Fitting a nanobody to a mixed polar and hydrophobic site on a VapC toxin

The difficulty with this site is that greasy and charged side chains sit close together, on helices and the loops beside them. A binder has to cover the hydrophobic parts while compensating any polar groups it pulls away from water. The target is a VapC family toxin from a type II toxin-antitoxin system of Synechococcus elongatus, and the binder is a nanobody. All structures and binding effects here are computed predictions, not measurements.

Target sequence: MIQLLIDTHILVWYLQADHHLDAKTAELLEDTRYDLNVSIVSIWEMAIKSGLGKLSLTIEFKDLKDLLGRLSIAVLPVEFEDIHEYLNLPFFNDHRDPFDRMLIAQSMRRSLRIVSNDSSFDLYNVDRIWI

Starting nanobody: QVQLVESGGGLVQAGGSLRLSCAASGLSSRDSARGWFRQAPGKEREFVAAISVVGFTYYADSVKGRFTISRDNSKNTQYLQMNSLKPEDTAVYYCAARLGRSRSGLYEFDYWGQGTQVTVSS

Structure prediction before any mutation:
């Protein structure tokens, strides 16, 4: 079973049926041949951005956990070993977003393929999927 | 037990419109994806439209721009708005549902209605 880690913005677009998400990527996320994962740091990023008015969620935040369960999307905790991998990540071209860096660290440590439209992830030893 | 019941079929002139409804029972609306299929005389059943659990919509090329799938979760009902109808749209239309995300292939469905006839005259 192929394990996918979903980038924060991709998760938001998917959950809200946002047409910024390309139809082929949406079809990939609908396909149960893939095990879908999201990091708890993506959930935290969503909460921060919503509180700052930078993200408008159409669902109540309190209902998010139940929705992820109904879609069989696992929420990955941050483990000490993920943090250790994060600490070892090189800096490229001032790429400093701590949320993105943790997703990269978890992808590398846990051997997850990452679903993201952000090509800056290609600077790291990660397997990025964008269709 | 899951039941899907179509309604709204009938006879309509080419260029006209119809709205099909499919009421579901025994199935969680919030946990299911919904679809419409059709079967013309002498042809295999073909995909028409689908709407995912989260609300993404998908259409067969032959109906894109003319048909719109929608749903009302409070009524556990899905709809197919069919505009600019052509004689080639004549078929028995089936509603369908599945729980959760897709299985192998986006268009696999577990539950089916009995069908409603749509006839488009020239």

Numbering runs sequentially along each chain, not by an antibody scheme. At the start, the binder's CDR1 lies against target R70, CDR2 covers target Y14, L15 and their neighbours, and CDR3 meets the stretch around target E30 and T32. Each candidate is built on the current lead, the best design so far, and compared with it. Edited positions always belong to the binder.

Candidate 1 is S52→Y in CDR2, and honestly, the prediction looks like a large step backward. The serine hydrogen bonds to target E30, whereas with tyrosine the binder finds no reliable placement. The ring may be too bulky here, but there are no trustworthy new contacts to check that against.

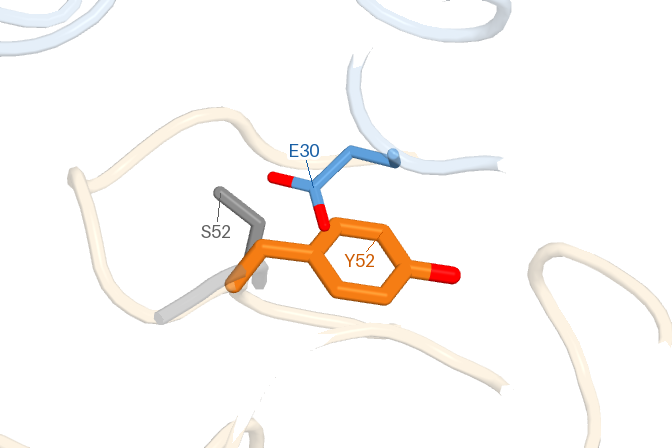
S52→Y beside target E30, with the old side chain in gray, the new one in orange and target residues in blue. In every panel, a dashed line is a polar contact in that particular model; only those that persist from model to model count as bonds in the text.

Candidate 2, F56→W in CDR2, is predicted to favor binding. Phenylalanine rests against target Y14, A17, L21 and A26. Tryptophan keeps those contacts, reaches target D18 and hydrogen bonds to the backbone of Y14. The indole offers a broader face and an NH donor, which probably suits a hydrophobic patch edged with exposed backbone. This becomes the current lead.

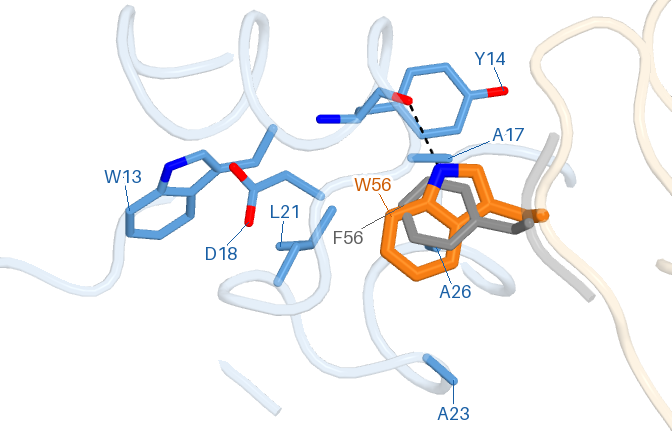
F56→W among target Y14, A17, D18, L21 and A26.

Candidate 3 combines S52→H with R103→S and L106→F in CDR3, and is expected to bind less avidly than the current lead. Histidine keeps the hydrogen bond to target E30 and adds packing there. Position 103 goes from grazing the target loop to a backbone hydrogen bond with T32, while 106 shifts from target E27 to E30. These contacts don't explain the loss, and no single edit can be blamed.

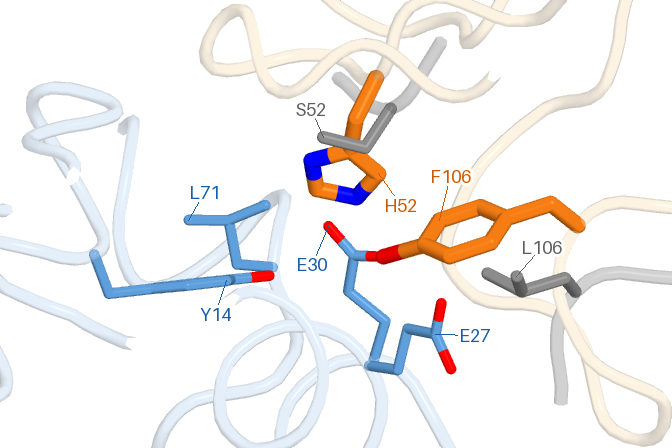
S52→H and L106→F with target Y14, E27, E30 and L71.

Once L106→W is made in candidate 4, the modelled binder grips about as tightly as the current lead. Leucine leans on target E27, while tryptophan makes no lasting contact, suggesting that this bit of CDR3 packing is worth little. Leucine stays.

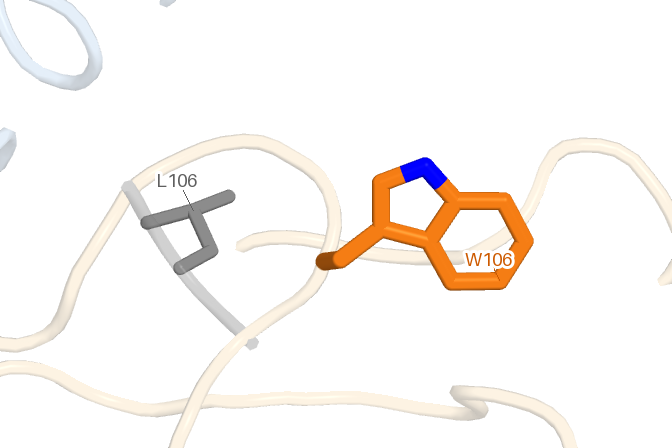
L106→W, with the old binder laid onto the new pose and no target residue near enough to draw.

Candidate 5 is G105→P in CDR3, which honestly looks like a wash in the prediction. Neither residue holds a contact with the target. Proline restricts the backbone far more than glycine, so the loop apparently tolerates stiffening here, but the edit is not kept.

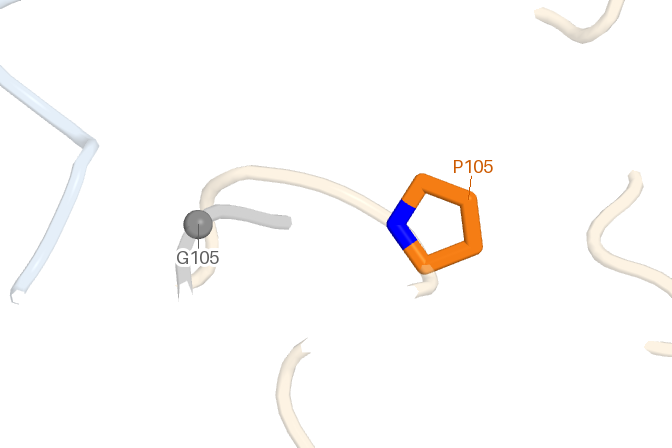
G105→P, with the old binder overlaid on the new pose and no target residue within drawing range.

In candidate 6, D31→W in CDR1, W56→L in CDR2 and R101→I in CDR3 together strongly disfavor predicted binding. They remove the salt bridge to target R70, the indole against target Y14, and an arginine that hydrogen bonds to the target backbone at L29, D31, Y34 and L71. No dependable pose emerges. Losing so much polar anchoring is a plausible cause, though the edits can't be separated.

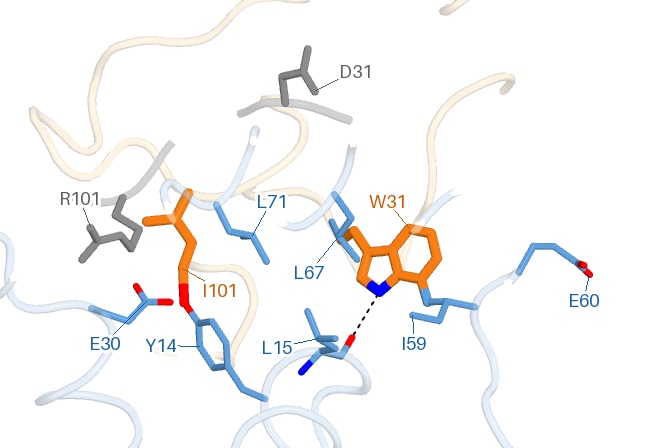
R101→I and D31→W with target residues including Y14, L15, E30, L67 and L71.

Candidate 7, carrying Y58→L in CDR2 with R101→V and S104→A in CDR3, is predicted to bind less avidly than the current lead. Leucine keeps the tyrosine's contact with target E27 but loses E30, and alanine gives up a faint touch on target T32. Valine still meets T32, but has neither the reach nor the donors for arginine's hydrogen bonds. That makes position 101 the natural suspect, without isolating it.

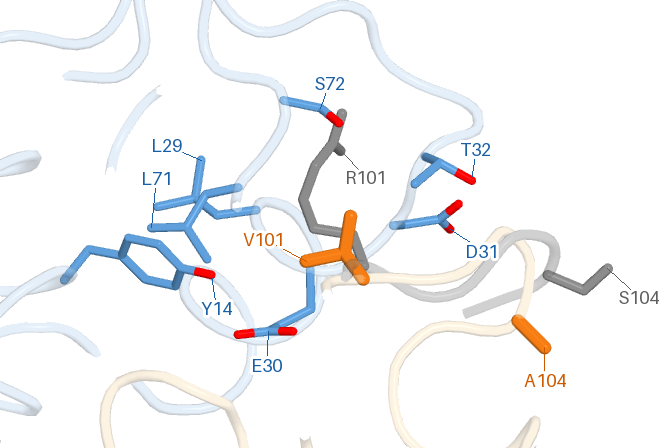
R101→V and S104→A near target L29, E30, D31, T32 and L71.

Once S102→L, R103→S and G105→P are made in candidate 8, the binder is expected to grip far more tightly than the current lead. Position 102 trades backbone hydrogen bonds with target T32 for one to E30, against which the leucine also packs. Where arginine only brushed the target, serine 103 pairs backbone to backbone with E30 and rests on T32. Proline just skims target D31 and R33.

Elsewhere, binder Y58 and S104 gain hydrogen bonds to the backbone of target E27, and binder V54 reaches target L67. It looks as though CDR3 has reseated as a unit. The proline was neutral alone, and the credit can't be divided among the edits. All three go forward in the new lead.

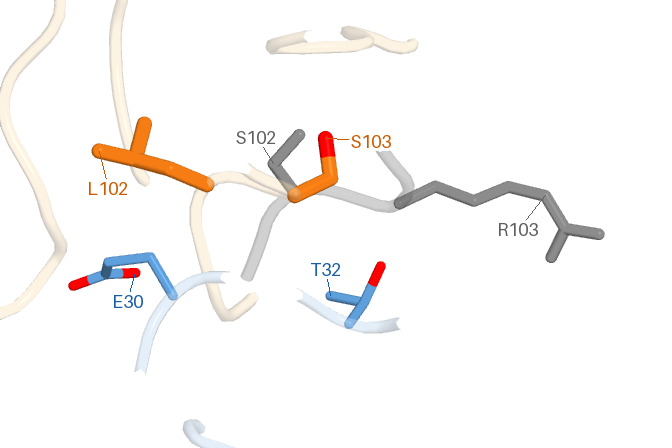
R103→S and S102→L beside target E30 and T32.

Candidate 9 is D31→L in CDR1, and frankly the modelled mutant looks like a step backward. Leucine still lies against target R70 but cannot form aspartate's salt bridge. Since the packing survives, the negative charge is probably what matters.

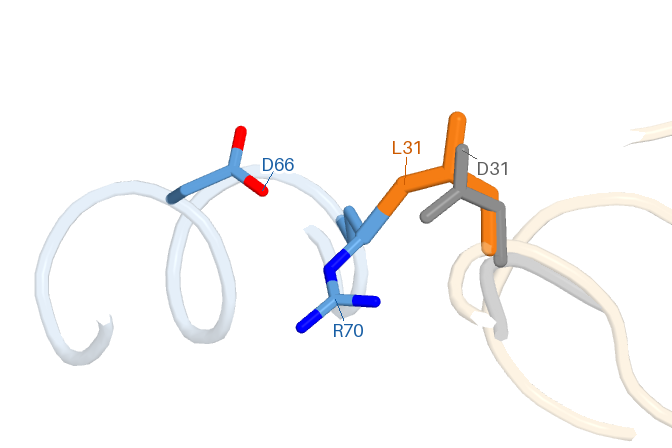
Binder D31→L with target D66 and R70.

Candidate 10, W56→I in CDR2, is computed to disfavor binding heavily. Isoleucine retains target Y14, A17 and A26, but loses D18, H19, L21 and the hydrogen bond to the Y14 backbone. Binder V54 also leaves target L67, and binder Y58 loses its bond to target E27 while picking up A26. A short, branched side chain seems unable to span this patch.

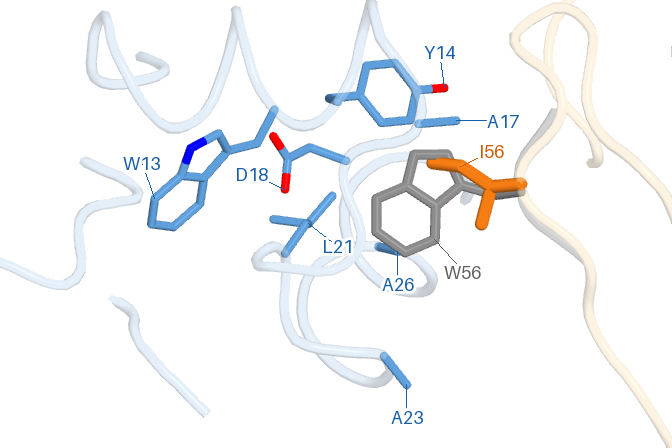
W56→I among target Y14, A17, D18, L21 and A26.

Candidate 11, the CDR3 variant with L102→S, S103→R and P105→R, is expected to bind less avidly than the current lead. Serine 102 hardly reaches target E30, and the backbone hydrogen bonds from 102 and 103 to that residue disappear. Arginine 103 does gain salt bridges with target E27 and D31, but both new arginines sit near target R33, and binder E108 approaches target D31. Like-charge repulsion and lost backbone pairing may together outweigh the new bridges.

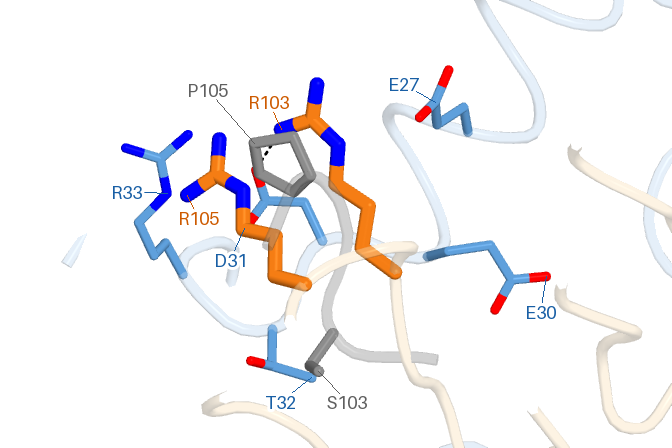
S103→R and P105→R with target E27, E30, D31, T32 and R33.

With G100→A, R101→N and P105→G made in CDR3, candidate 12 is predicted to grip far more loosely than the current lead. Positions 100 and 105 lose only glancing contacts. Asparagine hydrogen bonds to target Y14 and touches E30, but abandons arginine's network with the target backbone. Binder L102 also loses its bond to target E30, although binder Y58 gains one. This again points toward binder R101, but altered loop flexibility could contribute.

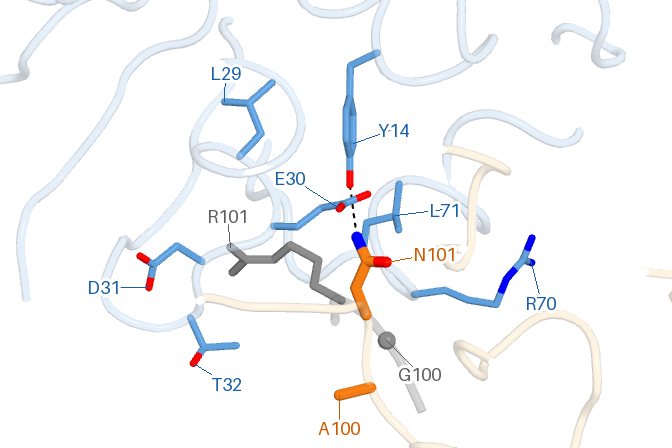
R101→N and G100→A near target Y14, L29, E30, T32, R70 and L71.

Candidate 13 brings together S52→L, W56→A and R101→K, and honestly the computed result is a major step backward. The edits put bulk beside target E30, strip the indole from the target Y14 patch, and replace a flat guanidinium with an amine less able to bridge several backbone carbonyls. No credible pose remains, so whether lysine alone would serve is unanswered.

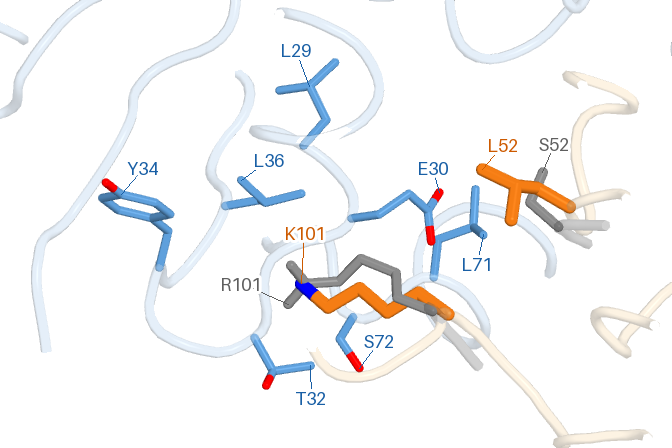
R101→K and S52→L with target L29, E30, T32, Y34, L36 and L71.

In candidate 14, W56→M in CDR2 sharply disfavors modelled binding. Of the tryptophan's partners, methionine keeps only target A17. Binder Y58 loses its hydrogen bond to target E27, and a new one from the backbone of binder R30 to target R70 evidently doesn't compensate. As with isoleucine, hydrophobicity seems insufficient without the broad ring and its donor.

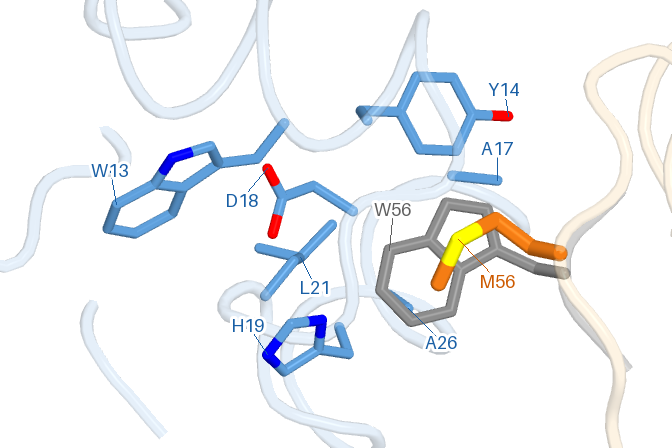
W56→M among target Y14, A17, D18, H19, L21 and A26.

Candidate 15, the Y58→F variant in CDR2, is predicted to bind more avidly than the current lead. Removing the hydroxyl sacrifices a hydrogen bond to the backbone of target E27, yet the ring stays on E27 and E30 and now meets A26. Perhaps that bond barely repaid the cost of desolvating the hydroxyl, and the plain ring settles better against the helix. The edit joins the current lead.

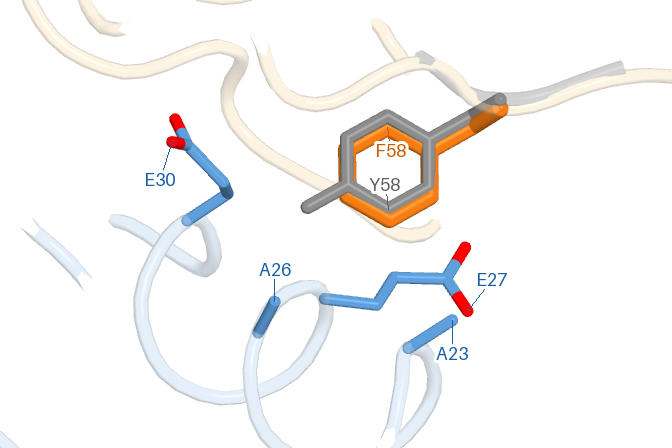
Y58→F beside target A23, A26, E27 and E30.

Once L102→F is made in CDR3, candidate 16 is expected to hold the target more loosely than the current lead. Phenylalanine still contacts target E30, but the backbone hydrogen bond at 102 is gone. Binder S103 and S104 also lose their backbone pairing with E30. The larger, stiffer side chain probably nudges the loop out of register.

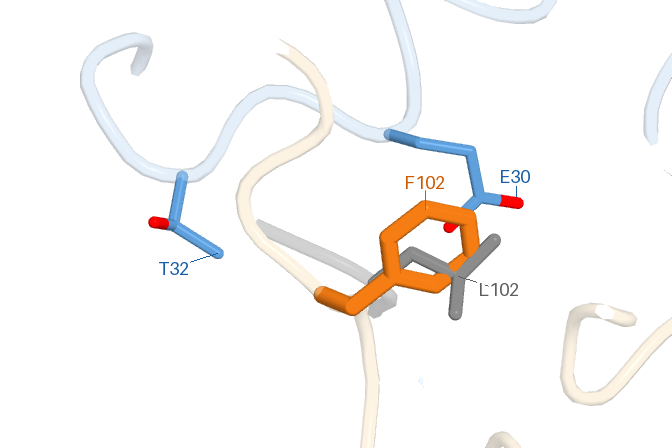
L102→F next to target E30 and T32.

Candidate 17 is L102→K, and the prediction honestly looks like a big step backward. Despite the acidic neighbourhood, lysine only grazes target E30 and T32, losing leucine's packing and backbone bond. Binder S104 comes away from target E27, while binder S103 swaps packing against target T32 for a hydrogen bond. Shape appears to count for more here than complementary charge.

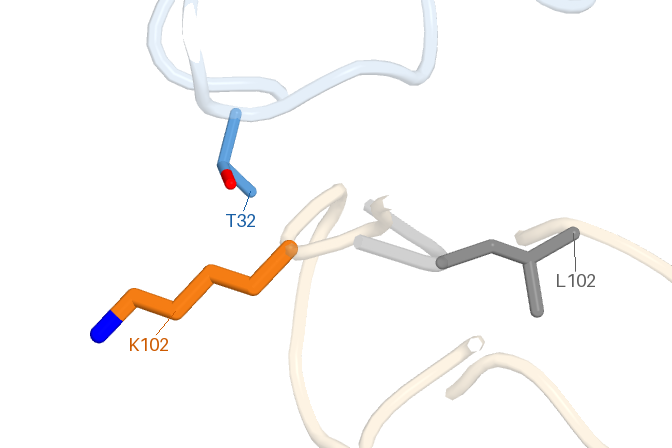
L102→K near target T32, with the old binder laid onto the new pose.

The best design overall is candidate 15, carrying F56→W, Y58→F, S102→L, R103→S and G105→P. It is predicted to bind far better than the starting nanobody, with a confidently modelled interface.

Final sequence: QVQLVESGGGLVQAGGSLRLSCAASGLSSRDSARGWFRQAPGKEREFVAAISVVGWTFYADSVKGRFTISRDNSKNTQYLQMNSLKPEDTAVYYCAARLGRLSSPLYEFDYWGQGTQVTVSS

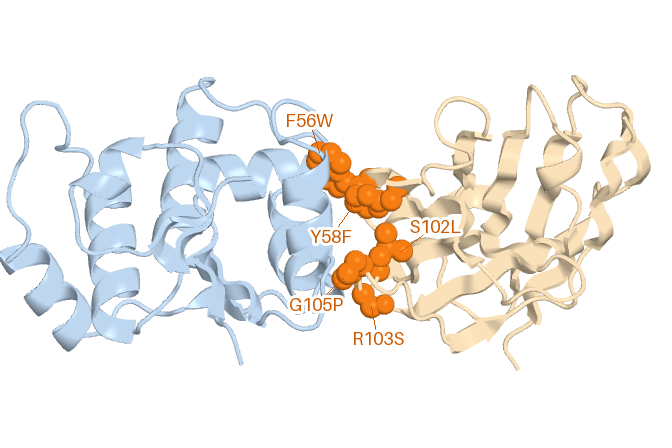
The whole final complex, with the target in pale blue, the binder in pale orange and side chains that differ from the start as orange spheres.

For this target, the predictions favor a CDR2 built around tryptophan at 56, covering the target's Y14 patch and bonding to its backbone, with phenylalanine at 58 against target A26, E27 and E30. Binder V53 and V54, never varied, supply hydrophobic contact with target L15, L67 and L71. A small serine at binder 52 suits target E30, and aspartate at binder 31 pairs with target R70.

In CDR3, they favor arginine at 101 reaching the target backbone, though it was only ever replaced alongside other edits. Leucine at 102 and serines at 103 and 104 appear to let the binder's main chain bond to target E30, with proline accommodated at 105, while 106 seems to contribute little directly. The things to avoid, on these predictions, are smaller nonaromatic residues at 56, bulk at 52, losing the acid at 31 or the arginine at 101, and phenylalanine or lysine at 102. Adding positive charge to CDR3 just because the site is acidic also looks unpromising, since the modelled interface seems to depend more on how the loop's backbone fits.